# Designing a minibinder for an iron-sulfur cluster assembly protein

The target was an iron-sulfur cluster assembly protein.

Target sequence: MFTRLLRPGLQNSARLTTKRLYHPKVIDHYTNPRNVGSLDKKLPNVGTGLVGAPACGDVMKLQIQVDDSGVIENVKFKTFGCGSAIASSSYMTELVRGKTLEDAARIKNTEIAKELSLPPVKLHCSMLAEDAIKAAIKDYQTKRKSTVLH

Starting binder: QEFKNAKEFKDFLKKQNPSQADFIDEIPLSFLAAMPEEGEFHLPDPENNEILIIKYKKENGKWKVLSEKILPAQ

Predicted structure:
């Protein structure tokens, strides 16, 4: 029914509306998200965290690729949700890249919420991002134990 | 447009954003079923530098799309 060719030309109006509702850092991460994509979850060195908050309609998938030293060398995400959820995921990927799993697991939602100046009604987006990295680390650690036994 | 259930709505989303279809497939139908009666969600499409915004309403297990918008990404 609808195709990519039926897109309306409302670009300038939408940008002005978005600018009024969000802080500049949220707008930046929302309109220019970092590290969007996927990694092959079947690889033994890739951990995947898929988390969601149905009441808000937010789903985050965060994937980490870990080197032999336990350092996160590559990060990818995909998000279905609000602009704050997209921005939180994007910022989380920048926080965790280059960190050890131990350091990445210590990242708190308050760091994300502060950097993005999230209002109280959007704090759940930063909590979901924290849940996503923890789930990805747990998935990796589970796969690593199984792979080492082979 | 109206869809009979969460699966038909999910299939619609995949058609509207083919680059994200594999990710949309990973979203459980139970998640969609648990979403609010009315809402809005954003679906980035980095391949086209766009963000798809869909407003929806649920009625008796059916899904209705109230509006679709496409925003440019930077």
């Amino acid at each position: 029914m609808f195709t990519r060719l039926l897109r309306p030309g409302l670009q300038n109006s939408a940008r002005l509306t978005t600018k009024r509702l969000y802080h500049p850092k949220v707008i930046d991460h929302y309109t220019n998200p970092r590290n969007v994509g996927s990694l092959d979850k079947k690889l033994p060195n890739v951990g995947t965290g898929l988390v969601g908050a149905p009441a808000c309609g937010d789903v985050m998938k965060l994937q980490i690729q870990v080197d032999d030293s336990g350092v996160i060398e590559n990060v990818k995400f995909k998000t279905f949700g609000c602009g704050s959820a997209i921005a939180s995921s994007s910022y989380m990927t920048e926080l965790v890249r280059g960190k050890t799993l131990e350091d990445a697991a210590r990242i708190k939602n308050t760091e994300i919420a502060k950097e993005l100046s999230l209002p109280p009604v959007k704090l759940h987006c930063s909590m979901l991002a924290e849940d996503a990295i923890k789930a990805a680390i747990k998935d990796y650690q589970t796969k690593r134990k199984s792979t080492v036994l082979h | 447009q109206e869809f009979k259930n969460a699966k038909e709505f999910k299939d619609f989303l995949k058609k509207q954003n083919p680059s994200q279809a594999d990710f949309i497939d990973e979203i459980p139908l139970s998640f969609l079923a648990a979403m609010p009666e009315e809402g809005e969600f954003h679906l980035p499409d980095p391949e086209n530098n766009e963000i798809l915004i869909i407003k929806y309403k649920k009625e008796n297990g059916k899904w209705k799309v109230l509006s679709e918008k496409i925003l440019p990404a930077q």

All structures and binding effects here were computed rather than measured, and they could be mistaken.

## Helix 2 and the loop before it

The predicted outcome of E26->Y was a loss in binding. In the binder's second helix, E26 had formed a salt bridge with target K61. Tyrosine lay against target L50 and K61 and hydrogen-bonded to K41, but the pose shifted, and these contacts apparently could not replace the charge pairing.

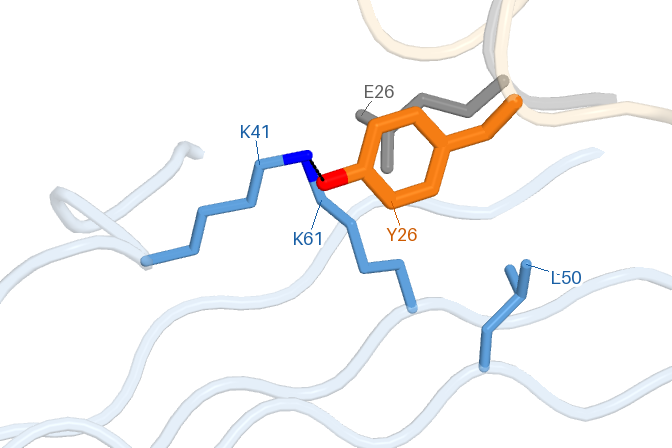
E26->Y near target K41, L50 and K61, with the old side chain gray, the new one orange and target residues blue. The close-ups each come from a single predicted structure, whose polar contacts are dashed; some don't hold up in repeat predictions, and the text doesn't count them.

After F23->Y, I51->T and L71->P, modelled affinity fell below that of the starting design. Binder F23 had rested on target V59, K61 and K78 through F80; tyrosine traded the V59 packing for backbone hydrogen bonds. On the binder's strands, T51 only grazed target Y30 and P71 lost its hold there. The pose moved, and no single mutation could be blamed.

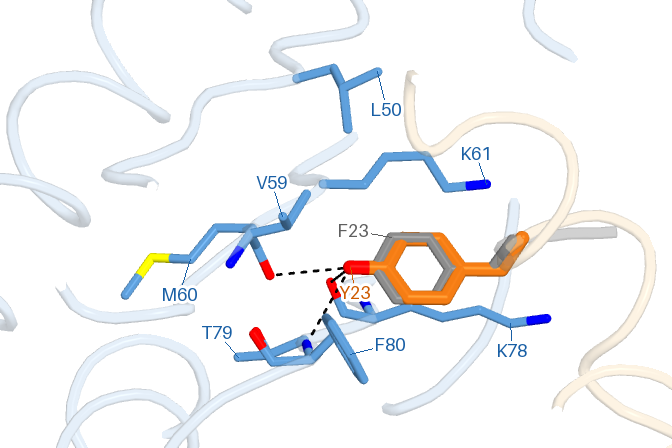
F23->Y beside target V59, K61, K78 and F80.

Applied to the starting design, N17->A favored binding in the prediction, and this variant became the current lead. Neither side chain at this loop position touched the target consistently. The pose shifted and shed contacts, including binder E50's salt bridge to target R7, so the contacts did not explain the gain.

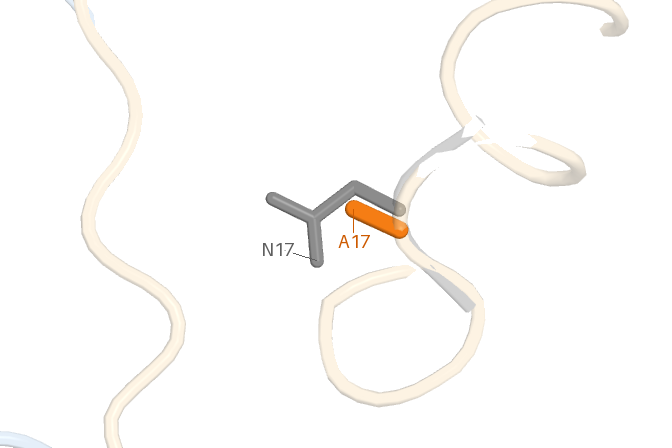
N17->A, with no target residue near enough to draw.

## Helix 3 and the neighboring strands

F31->M with I53->P probably left the binder holding far less tightly than the current lead. In the binder's third helix, F31 had covered target G52 through P54 and G57 through V59, whereas methionine reached only V59. Glycines expose backbone that suits a flat ring, so losing the ring was a plausible cause. Proline, however, could also have distorted the binder's second strand, where I53 had merely brushed target Y30.

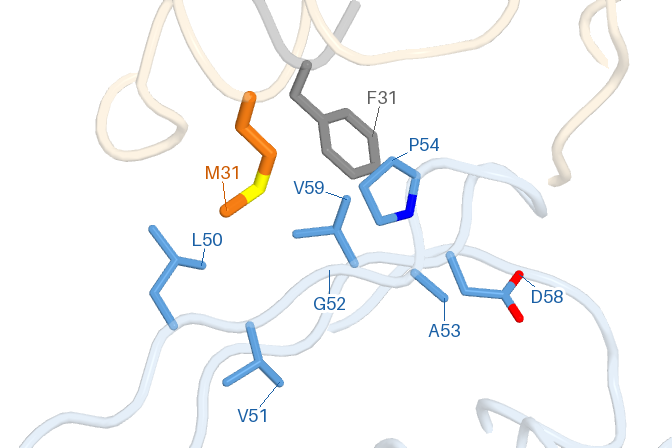
F31->M beside target G52, A53, P54 and V59.

L32->A, A34->I and P44->M together appeared highly detrimental to predicted binding. Binder position 32 stayed off the target, and I34 met target P54 as alanine had. In the first strand, M44 extended proline's contact with target I86 to P33, V36 and F77. But the pose shifted, with binder F31 leaving target A53 and P54 and binder F23 leaving V59, suggesting that added bulk had unseated the rings.

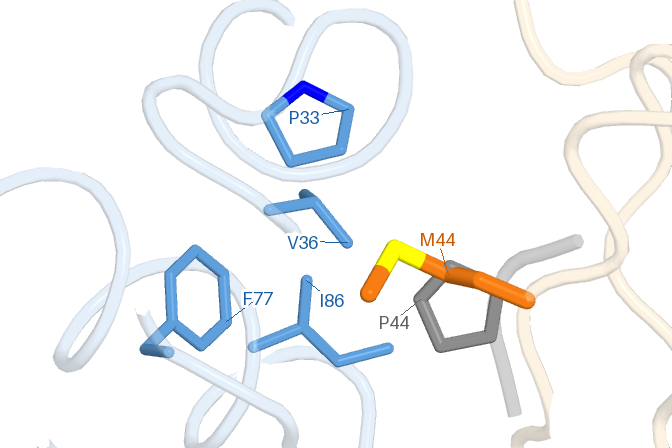
P44->M near target P33, V36, F77 and I86, with the old binder laid onto the new pose.

## Helix 2 and the surrounding surface

In the F23->W, P36->Q variant, computed binding was preserved. Tryptophan kept phenylalanine's partners, reached target L50 and hydrogen-bonded to the T79 backbone. Binder Q36, in a loop, stayed against target A55 and added a backbone hydrogen bond. The extra contacts brought no evident advantage, and the current lead stood.

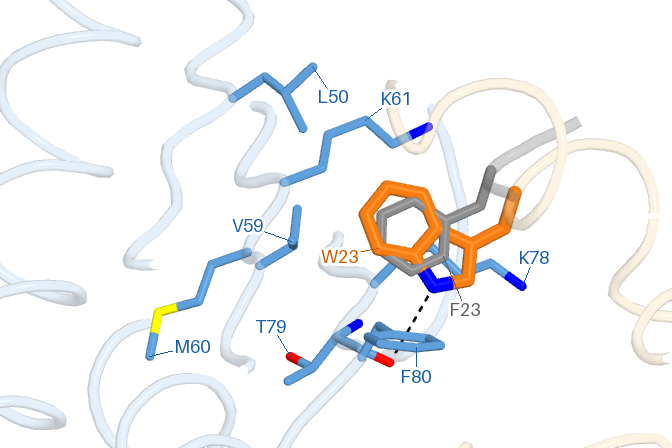
F23->W among target L50, V59, K61, K78 and F80.

The predicted result of Q20->Y with K55->I was an improvement, and both were carried forward. Like glutamine, binder Y20 lay against target K78, perhaps offering a broader face to the lysine's aliphatic stem. Binder position 55 remained off the interface, though isoleucine suits a strand. Binder S19 also gained a backbone hydrogen bond with target K78. Neither mutation could be credited alone.

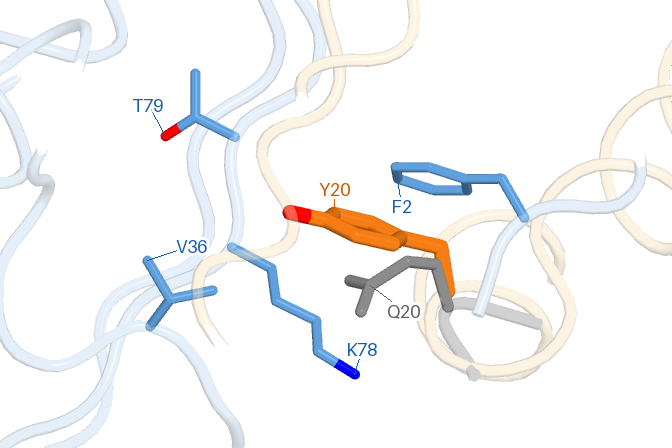
Q20->Y near target K78 and T79, with the old binder laid onto the new pose.

After P18->A, expected affinity matched the current lead's. Proline at the start of the binder's second helix had made no lasting contact, and alanine only skimmed target M1. The mutation was not kept.

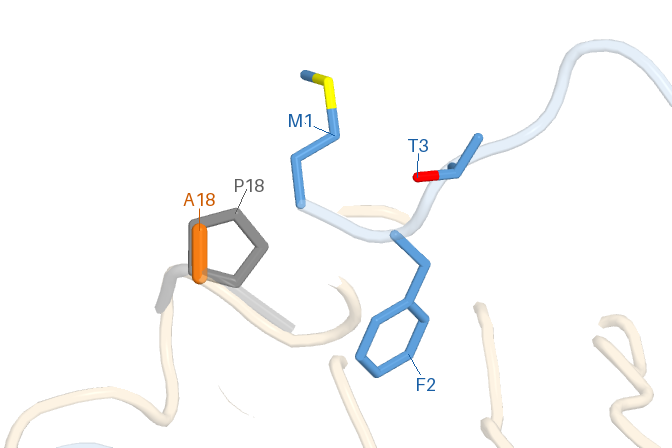
P18->A near target M1, F2 and T3.

## The tail and outlying positions

Applied to the current lead, A73->L was neutral in the model and was set aside. In the binder's tail, leucine kept alanine's contact with target T31 and reached P33. Binder P44 lost P33 at the same time, so one contact may simply have replaced another.

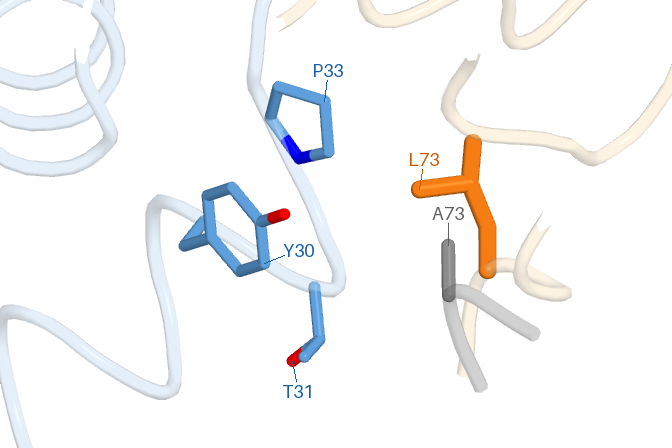
A73->L beside target Y30, T31 and P33.

K57->R probably left binding just as tight, and was not adopted. This position in the binder's second strand kept its charge and engaged the target with neither side chain.

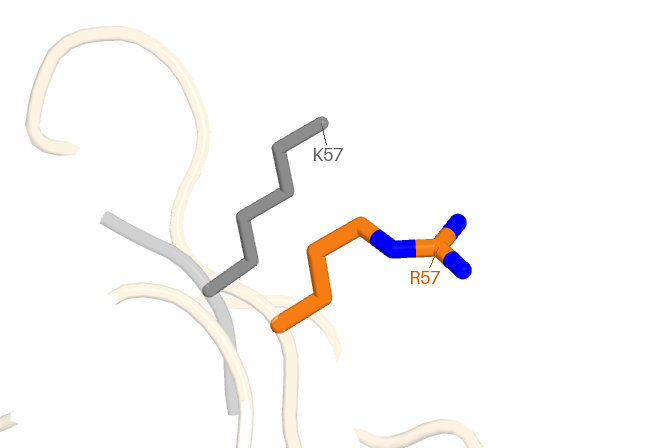
K57->R, with no target residue within drawing range.

N48->V appeared inconsequential for predicted binding. The binder loop position made no persistent contact before or after. Binder D22 gained a salt bridge to target K78 without evident benefit, and the current lead remained.

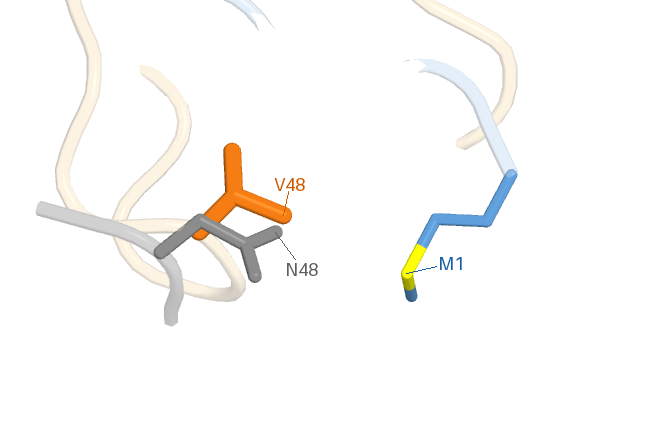
N48->V near target M1.

## Around target V59, K78 and F80

In the S19->Y, F41->I, A73->L variant, modelled binding was enhanced, making it the current lead. Binder Y19 retained the backbone hydrogen bond with target K78 and added packing against it. Binder I41 kept phenylalanine's contact with target F80 but not G81, and L73 again reached target P33. Since A73->L had been neutral alone, the gain more likely came from the other mutations or the combination, which also shifted the pose.

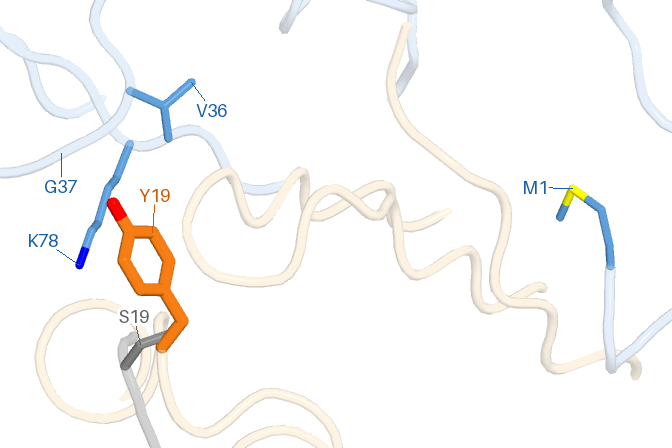
S19->Y near target V36, G37 and K78.

The computed outcome of I27->T was weaker binding. From the loop after the binder's second helix, isoleucine had bridged target V59 and F80; threonine touched only V59. A smaller, polar side chain presumably suited this hydrophobic patch poorly, and new salt bridges from binder D22 to target K61 and K78 did not compensate.

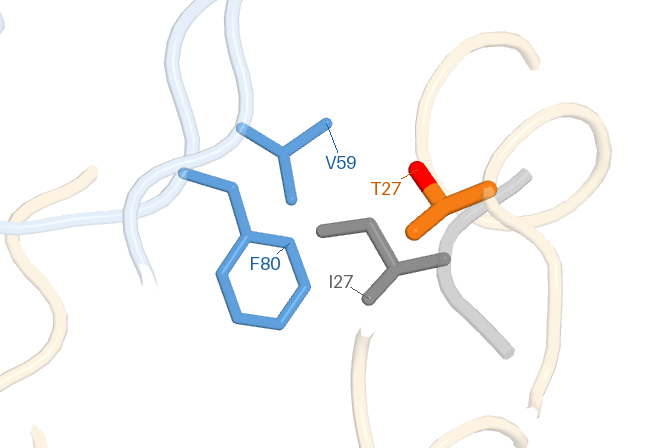
I27->T beside target V59 and F80.

After F23->M and L71->V, predicted affinity was level with the current lead, which was retained. Methionine kept the ring's contacts with target V59 and K78 through F80, exchanging K61 for M60. Binder position 71 was off the target either way. Position 23 thus seemed to need hydrophobic bulk more than aromaticity.

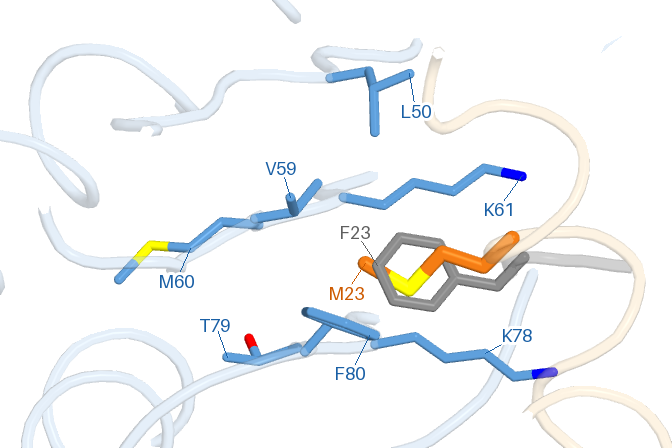
F23->M among target V59, M60, K78 and F80.

## Strand 3 and the central interface

Applied to the current lead, L66->I made no difference to computed binding and was not kept. It was a conservative swap in the binder's third strand, where neither residue held the target.

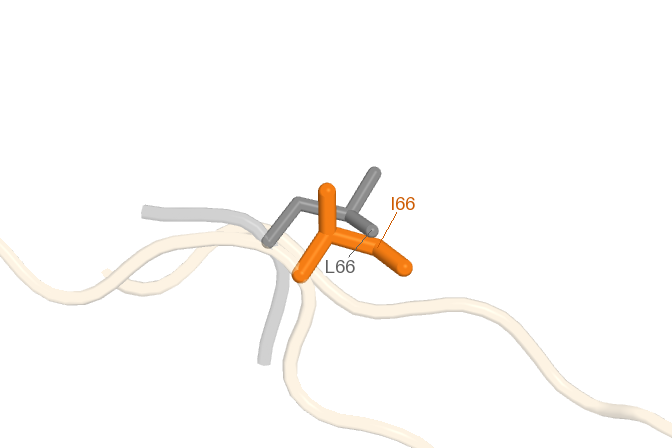
L66->I, with no target residue close enough to show.

E26->Y, F31->L and L43->I probably left the binder far weaker than the current lead. Binder Y26 again gave up the salt bridge to target K61, L31 kept only target G52 and V59 of the ring's footprint, and I43 lost leucine's contact with target F80. E26->Y had already been unfavorable alone, and the other lost packing plausibly added to the cost.

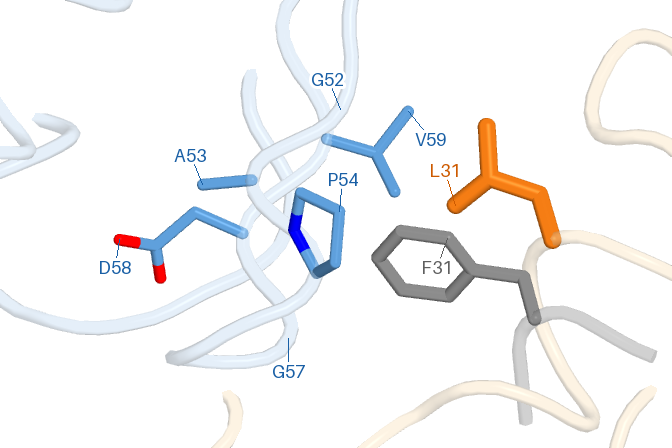
F31->L beside target G52, A53, P54, G57, D58 and V59.

I27->T with K57->R appeared detrimental to modelled binding. In a shifted pose, threonine kept target F80 but lost V59, while binder R57 stayed clear of the target. The earlier single mutations pointed to threonine as the cause.

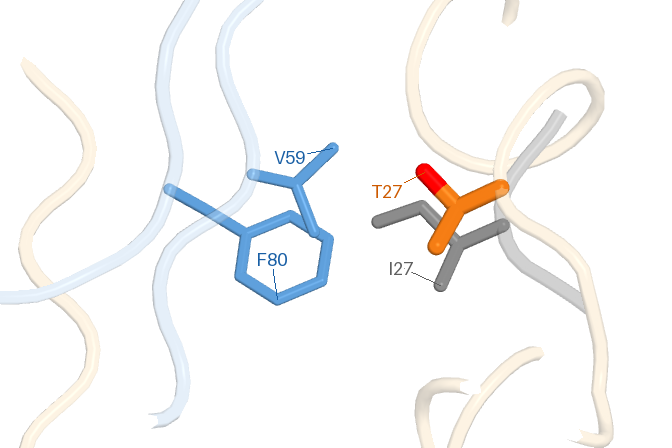
I27->T next to target V59 and F80.

In the I27->T, K69->E variant, predicted binding was diminished. Threonine scarcely reached target V59 and left F80. In the binder's third strand, lysine had grazed target L16, and glutamate instead lay against R7 without a salt bridge. Once more, the broken hydrophobic bridge was the likely reason.

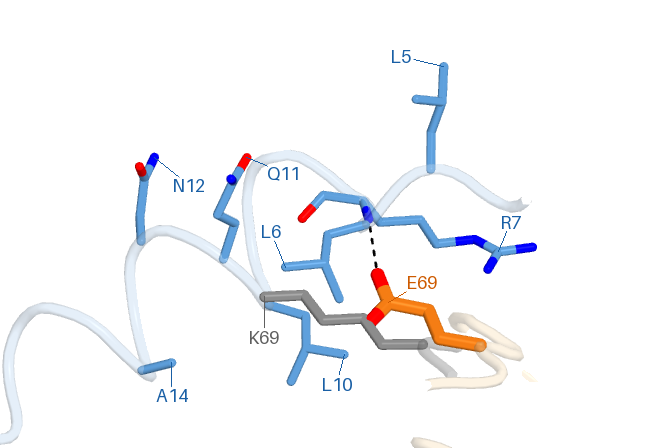
K69->E near target R7, L10, Q11 and A14.

## The final design and the target's preferences

The best design carried N17->A, S19->Y, Q20->Y, F41->I, K55->I and A73->L, and was predicted to bind far better than the start, with a confidently modelled interface.

Final binder: QEFKNAKEFKDFLKKQAPYYADFIDEIPLSFLAAMPEEGEIHLPDPENNEILIIIYKKENGKWKVLSEKILPLQ

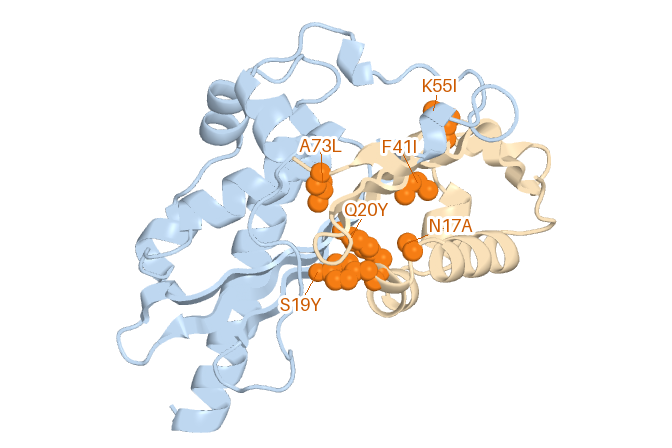
The final complex, with the target pale blue, the binder pale orange and side chains that differ from the start as orange spheres.

The predictions favored a hydrophobic core over target V59 and F80. That meant isoleucine at binder position 27, a large nonpolar residue at 23 (phenylalanine, tryptophan or methionine), and phenylalanine at 31 across target G52 to V59, with binder L13, M35, I41 and L43 also meeting F80. At the rim, they favored binder E26 paired with target K61, and designs with tyrosines at 19 and 20 against target K78. Binder H42, never mutated, hydrogen-bonded to target Y30 and the G81 backbone.

They disfavored threonine at binder position 27 and tyrosine at 26 and, though only seen in combinations, losing the ring at 31, adding bulk at 34 and 44, or putting proline at 53 or 71. Extra polar contacts did not make up for lost core packing.